# Mutating a minibinder against a Bacteroidota glyoxalase

Target, a Bacteroidota glyoxalase or one domain of it: MIKGLFETHIEVSNMEEAIAFYSNILNLELAHIDHPRRIAFLWLTPAKKAMLGLWEKPSPIQKRHFAFQCDLEFIRDSAVSWLEKNDLKPYNFLNNGSAEPMVFAWMPAIAIYFDDPDGNSLEFISMLEGQGLPELGVINYVDWLKITETIQKPT

Starting minibinder: QPPTYTLVLGFRLLIEERDALRAAGSDPEARERAEETARRLDEVAAQLSPEDLARFDEAEELFLDDQ

A model of the two together, with the target as the first chain:
Amino acid sequence: MIKGLFETHIEVSNMEEAIAFYSNILNLELAHIDHPRRIAFLWLTPAKKAMLGLWEKPSPIQKRHFAFQCDLEFIRDSAVSWLEKNDLKPYNFLNNGSAEPMVFAWMPAIAIYFDDPDGNSLEFISMLEGQGLPELGVINYVDWLKITETIQKPT
Amino acid sequence: QPPTYTLVLGFRLLIEERDALRAAGSDPEARERAEETARRLDEVAAQLSPEDLARFDEAEELFLDDQ
Repeated sequence: MIKGLFETHIEVSNMEEAIAFYSNILNLELAHIDHPRRIAFLWLTPAKKAMLGLWEKPSPIQKRHFAFQCDLEFIRDSAVSWLEKNDLKPYNFLNNGSAEPMVFAWMPAIAIYFDDPDGNSLEFISMLEGQGLPELGVINYVDWLKITETIQKPT
Repeated sequence: QPPTYTLVLGFRLLIEERDALRAAGSDPEARERAEETARRLDEVAAQLSPEDLARFDEAEELFLDDQ
């Protein structure tokens, strides 16, 4: 039976520039390059648990989306500043002019987005504790805390 | 005890009302949205069990402190 997603790939317009972005900026470990096919394979953390493939294609590439699992504390406290320091543009799911990370209340999870150099949509995401509340939709983290505090009283 | 659908709808309406009130200084339509949302909140609160109403009232107080 299926136990999880092991590997996905995205298209990039220049494999060597993409390797620099994903390994030097995003700190992923380069695992292997298939030179005839122009594919770079990178380990996701922890190594040997999952892979990202970077497949070189002529422009325009077919843009895709995927998410990196991260620590809650990183997304909550650091990710926006970290992205800006690296000359990346953070945005949230609501596209509301703010870079504030948002909560998908149905999972529940906190997330923030940014694009790679080719416009692939990337995401940092972490699951939150507690029961999903799908009717809330997408809300900010402070509101999530206020609501869940009132629900999570001892019973 | 998981919250009821009606209670979670109440939480969503609290957020919508706060956001509409914050926009009302620069968007005349936001004041109307806040008034409509407040009417819907009254309807939702009337349907809540005593336990859920207590949860709703606590959340409402927390949202009032969010200025």

The target site spans Gln131 to Thr155, mixing hydrophobic side chains with charged ones such as Glu135, Asp143, Lys146 and Lys153. Binder residues, numbered 1 to 67, reach it mainly from helices 1 and 3. Every structure and effect on binding here is computed, not measured. Each variant is compared with the parent sequence, the best design up to that point.

## p.Ile15Trp and p.Leu62Tyr

Do these mutations tend to improve or spoil binding?

Result: They are predicted to spoil it badly. In the parent sequence, Ile15 rests against target Ile139 and Asp143, and Leu62 against Lys146. The variant has no reliable pose. Tryptophan may crowd position 15, but neither mutation is tested alone.

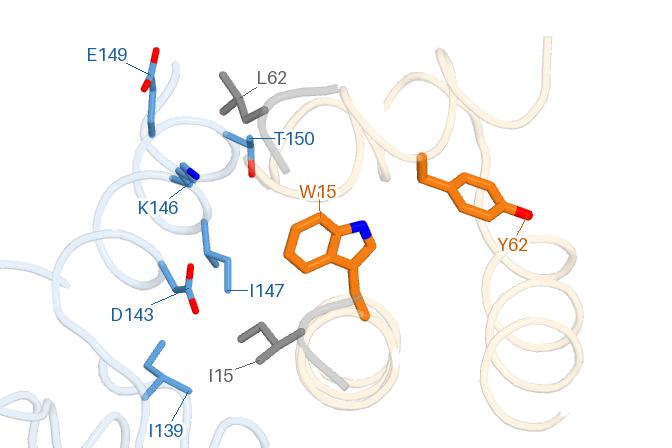
p.Ile15Trp and p.Leu62Tyr overlaid on the parent's pose near Ile139, Asp143 and Lys146, with old side chains gray, new ones orange and target residues blue. The close-ups each come from a single predicted structure, whose polar contacts are dashed; some don't hold up in repeat predictions, and the text doesn't count them.

## p.Arg12Ser and p.Arg55Lys

Could you say whether this pair is favourable?

Result: No, strongly unfavourable in the prediction. Arg12 only grazes target Glu135 and Leu136, and Arg55 grazes Thr150, Ile151 and Thr155. Such light contacts do not explain why the variant cannot be placed with confidence.

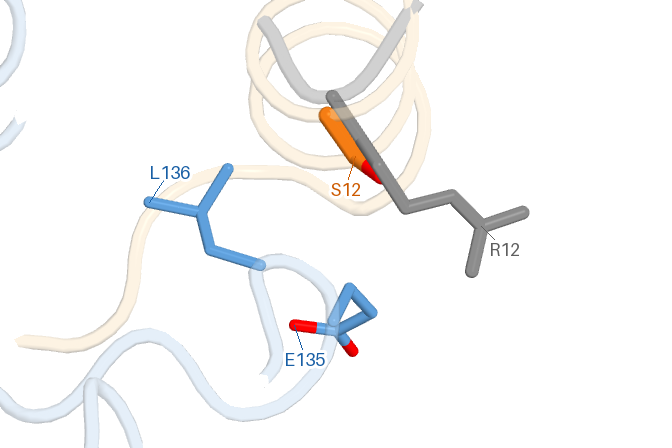
p.Arg12Ser overlaid on the parent's pose near Glu135 and Leu136.

## p.Glu58Met

Does p.Glu58Met strengthen binding?

Result: No, predicted binding gets much weaker. Glu58 lies against target Thr150 and forms a salt bridge with Lys153, despite the like charge of nearby Glu149. With methionine, no dependable pose emerges. A hydrophobic side chain may suit these polar surroundings poorly.

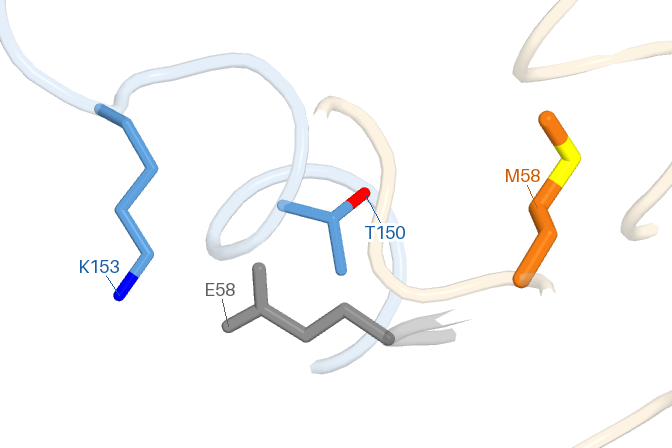
p.Glu58Met overlaid on the parent's pose near Thr150 and Lys153.

## p.Tyr5Lys and p.Glu17Leu

Should this variant be considered a downgrade?

Result: No, a predicted upgrade, and both mutations carry forward. Lys5 lies against target Glu135 as tyrosine does, but adds a complementary charge. Position 17 makes no steady target contact either way, and binder Asp66 loses its salt bridge with Lys146. Charge matching is a plausible reason, though Leu17 may contribute.

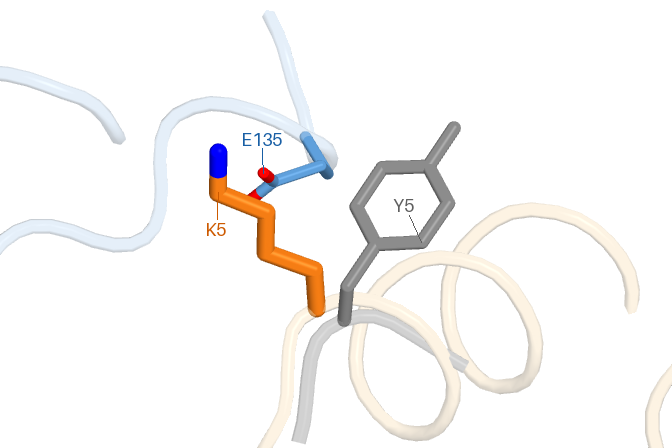
p.Tyr5Lys beside Glu135.

## p.Arg18Ala and p.Phe63Leu

Does this pair tend to improve or spoil binding?

Result: It is predicted to spoil it. Alanine gives up Arg18's salt bridge with target Asp143, while also removing a positive charge near Lys146. Leu63 keeps phenylalanine's contacts with Asp143 and Lys146 but misses Ile147. The lost bridge is a likely cost, though the effects are not separated.

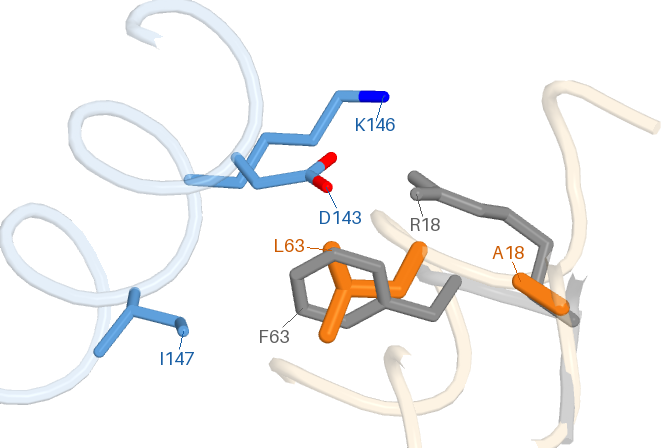
p.Arg18Ala and p.Phe63Leu near Asp143, Lys146 and Ile147.

## p.Lys5Glu

Is p.Lys5Glu a favourable change?

Result: No, it is computed to be unfavourable. Where lysine nestles against target Glu135, glutamate brings a second negative charge. This single mutation suggests that charge matters at position 5.

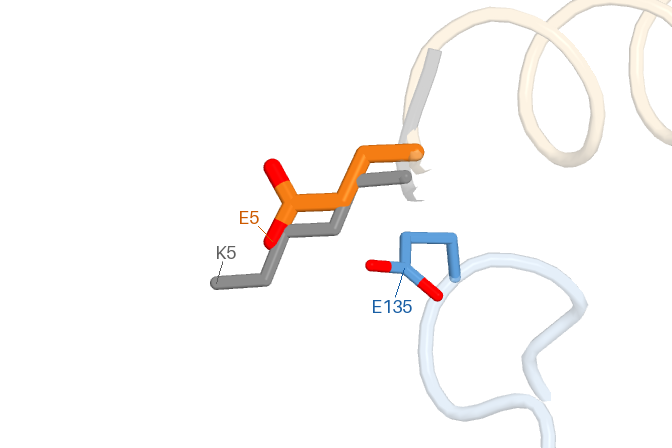
p.Lys5Glu beside Glu135.

## p.Ile15Arg and p.Glu58Gln

Do these mutations strengthen binding?

Result: No, modelled binding gets far weaker. The parent's Ile15 meets target Ile139 and Asp143, and Glu58 pairs with Lys153. The variant yields no trustworthy pose. Arginine may fit poorly against hydrophobic Ile139, but glutamine's share is unknown.

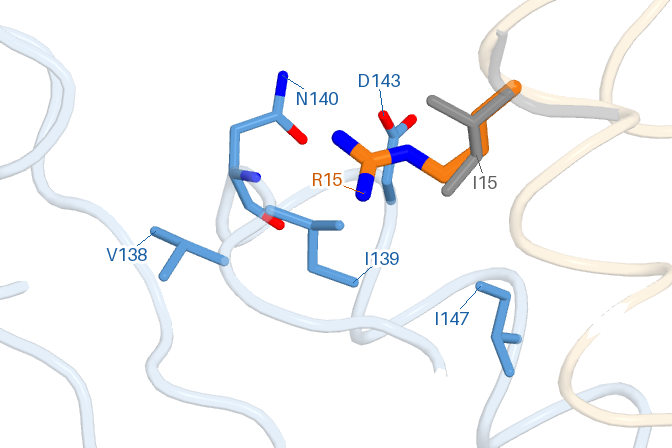
p.Ile15Arg overlaid on the parent's pose near Ile139, Asp143 and Ile147.

## p.Ala59Val

Is the p.Ala59Val variant a downgrade?

Result: No, a computed upgrade, and it becomes the parent sequence. Alanine scarcely reaches target Thr150, whereas valine sits against both Thr150 and Ile147. Its two extra methyl groups probably fill spare room on this hydrophobic patch. Binder Glu58 also regains Thr150, and Asp66 its bridge to Lys146.

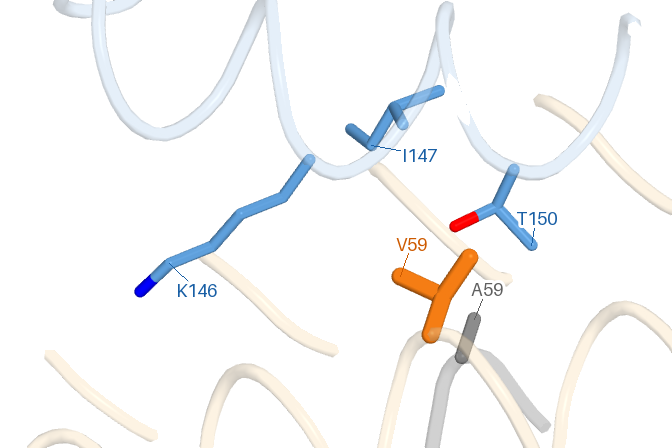
p.Ala59Val near Lys146, Ile147 and Thr150.

## p.Arg33Leu

Does p.Arg33Leu tend to improve or spoil binding?

Result: It is predicted to spoil it severely. Arg33, in helix 2, has no steady target contact, yet the variant loses any convincing pose. The contacts offer no explanation; an effect on the binder's own fold is possible.

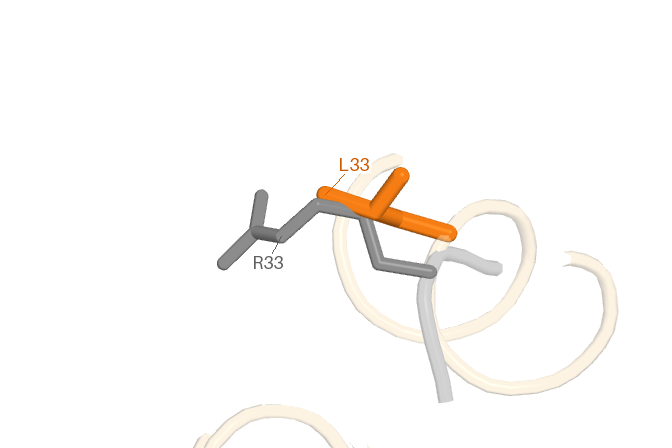
p.Arg33Leu overlaid on the parent's pose, with no target residue close enough to draw.

## p.Leu62Trp

Could you say whether p.Leu62Trp is favourable?

Result: Neutral in the prediction, so leucine stays. Leucine touches only target Lys146, while tryptophan also reaches Val142 and Asp143. However, neighbouring Phe63 loses Lys146 and Ile147, so the larger ring may simply trade one set of contacts for another.

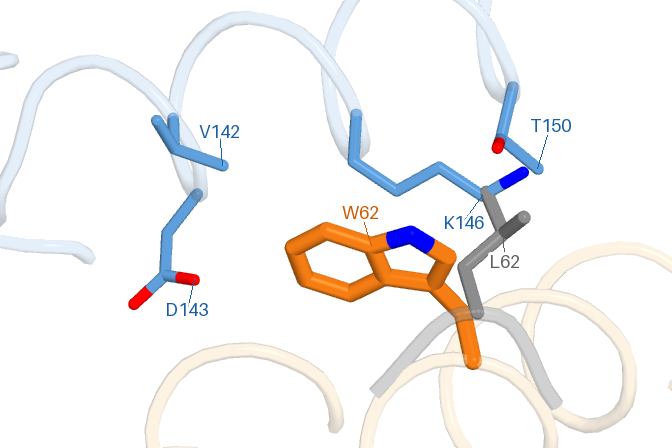
p.Leu62Trp near Val142, Asp143 and Lys146.

## p.Lys5Tyr and p.Ile15Leu

Does this pair strengthen binding?

Result: No, predicted binding gets weaker. Tyr5 still contacts target Glu135, but without a positive charge. Leu15 keeps Ile139 and also touches Asp143. Losing the charge match could explain the decline, although leucine's different branching may matter too.

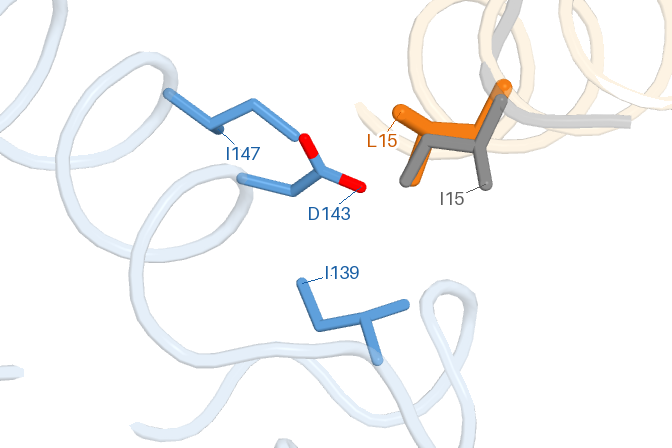
p.Ile15Leu near Ile139, Asp143 and Ile147.

## p.Leu9Ile and p.Phe63Ile

Should this variant count as a downgrade?

Result: No, a predicted upgrade, and both mutations are kept. Ile9 settles against target Glu135, which leucine only brushes. Ile63 retains Asp143 but gives up phenylalanine's contacts with Lys146 and Ile147. Meanwhile, binder Arg12 gains a hydrogen bond to the Val138 backbone, and Leu62 a backbone hydrogen bond to Lys146. The helices may be seated better, but neither mutation can be credited alone.

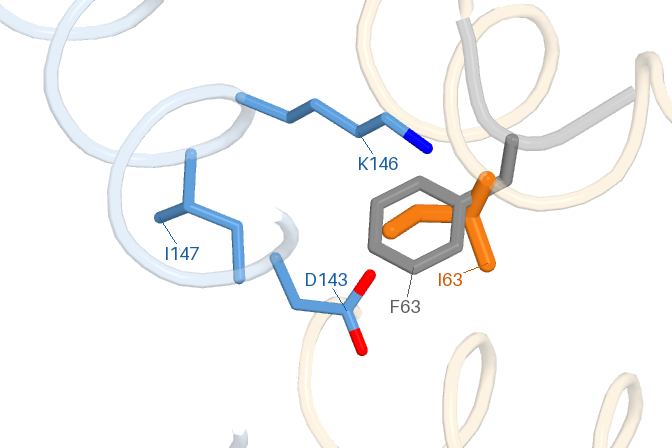
p.Phe63Ile near Asp143, Lys146 and Ile147.

## p.Glu58Lys

Does p.Glu58Lys tend to improve or spoil binding?

Result: It seems to do neither in the prediction, and glutamate stays. Lysine keeps the contact with target Thr150 but loses the salt bridge to Lys153. That bridge appears dispensable in this parent sequence.

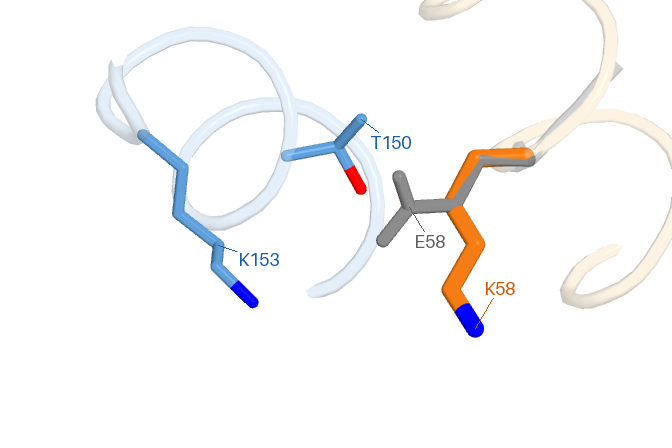
p.Glu58Lys near Thr150 and Lys153.

## p.Lys5Ser and p.Arg12Val

Is this pair favourable?

Result: No, it is predicted to be unfavourable. Ser5 hydrogen-bonds to target Glu135 but lacks lysine's charge. Val12 still touches Leu136, yet its side chain cannot make arginine's hydrogen bonds to the Leu136 and Val138 backbone. Binder Ile9 and Ile15 also lose contacts, suggesting that either or both mutations loosen helix 1's grip.

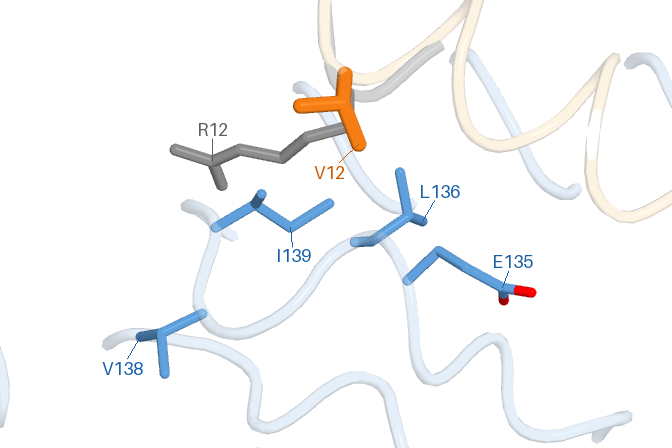
p.Arg12Val near Glu135, Leu136 and Val138.

## p.Glu51Arg

Does p.Glu51Arg strengthen binding?

Result: No, computed binding stays about the same, and glutamate remains. Its hydrogen bond to target Thr155 gives way to simple packing by arginine. This contact with the target's last residue seems to tolerate either charge.

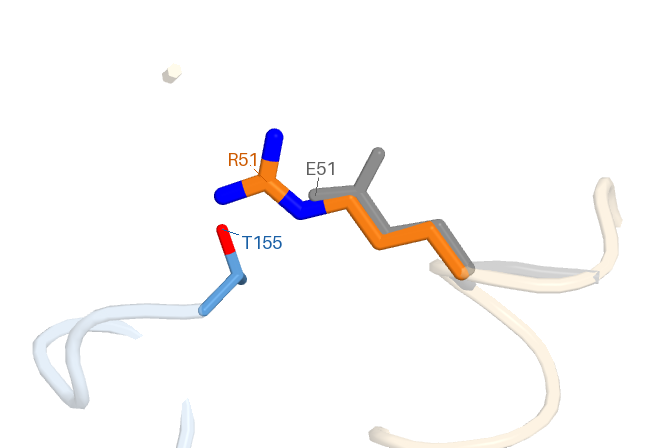
p.Glu51Arg beside Thr155.

## p.Arg55Gln and p.Leu62Tyr

Is this variant a downgrade?

Result: No, essentially a lateral move in the prediction, and it is not kept. Arg55 hydrogen-bonds to the backbone of target Ile151; glutamine bonds to that of Thr150 instead and touches both residues. Tyr62 still lies against Lys146 but lacks leucine's backbone hydrogen bond. Its tolerance here casts more suspicion on Trp15 in the first variant, though the parents differ.

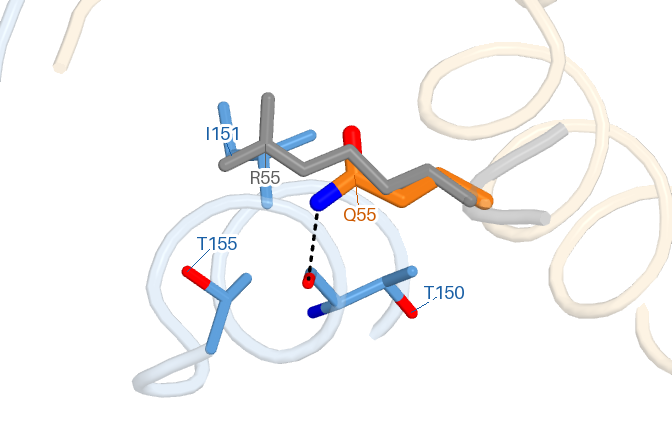
p.Arg55Gln near Thr150, Ile151 and Thr155.

## p.Phe11Tyr

Does p.Phe11Tyr tend to improve or spoil binding?

Result: It is predicted to spoil it. Phenylalanine rests on target Ile147 and Ile151, while tyrosine keeps only Ile147. Binder Arg55 also loses its hydrogen bond to Ile151. The added hydroxyl probably suits this hydrophobic spot poorly.

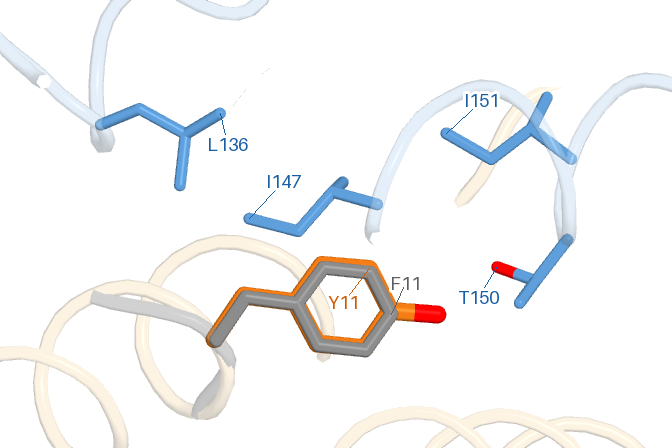
p.Phe11Tyr near Leu136, Ile147 and Ile151.

## p.Gln1Ser and p.Glu58Arg

Could you say whether these mutations are favourable?

Result: Neutral in the prediction, so neither is kept. Position 1 has no steady target contact with either residue. Arg58, like lysine before it, keeps target Thr150 and forgoes the Lys153 bridge at no evident cost.

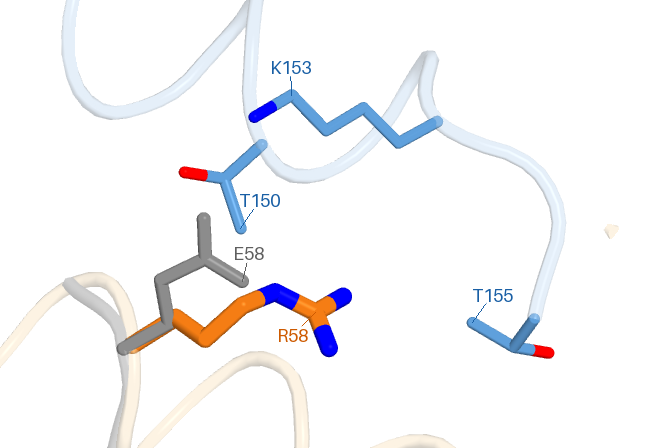
p.Glu58Arg near Thr150, Lys153 and Thr155.

## What does this target want from a binder?

The best design carries p.Tyr5Lys, p.Leu9Ile, p.Glu17Leu, p.Ala59Val and p.Phe63Ile. Its modelled interface is confident, and its predicted binding is far better than the starting design's.

Final sequence: QPPTKTLVIGFRLLIELRDALRAAGSDPEARERAEETARRLDEVAAQLSPEDLARFDEVEELILDDQ

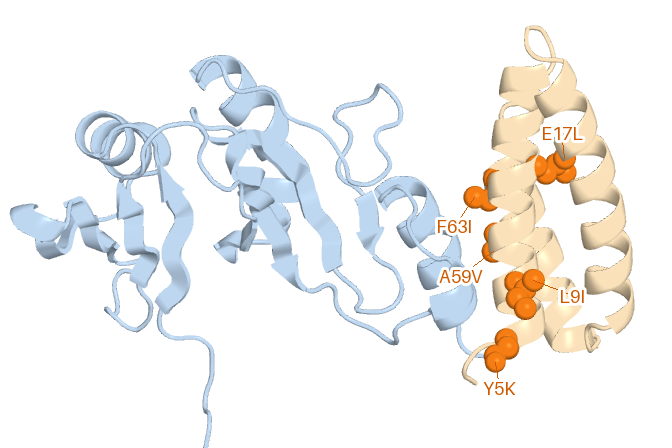
The final complex, with the target pale blue, the binder pale orange and side chains that differ from the start as orange spheres.

The predictions favour close hydrophobic packing: Phe11 on target Ile147 and Ile151, Val59 on Ile147 and Thr150, and Ile15 on Ile139. Pro3 and Val8 cover target Leu133 but are never varied. Ile9 and Ile63 are favoured as a pair.

Around this core, the predictions favour Lys5 beside target Glu135, Arg12 bonding to the Leu136 and Val138 backbone, and Arg18 paired with Asp143, although both arginines are tested only in double mutants. Positions 51 and 58 accept either charge in the later design, and position 62 can accept aromatic rings.

The predictions argue against an acid at position 5, a hydroxyl on the ring at 11, methionine at 58 and leucine at 33, even though that last position lies off the interface. Tryptophan and arginine at 15 also look risky, though each is tried only alongside another mutation.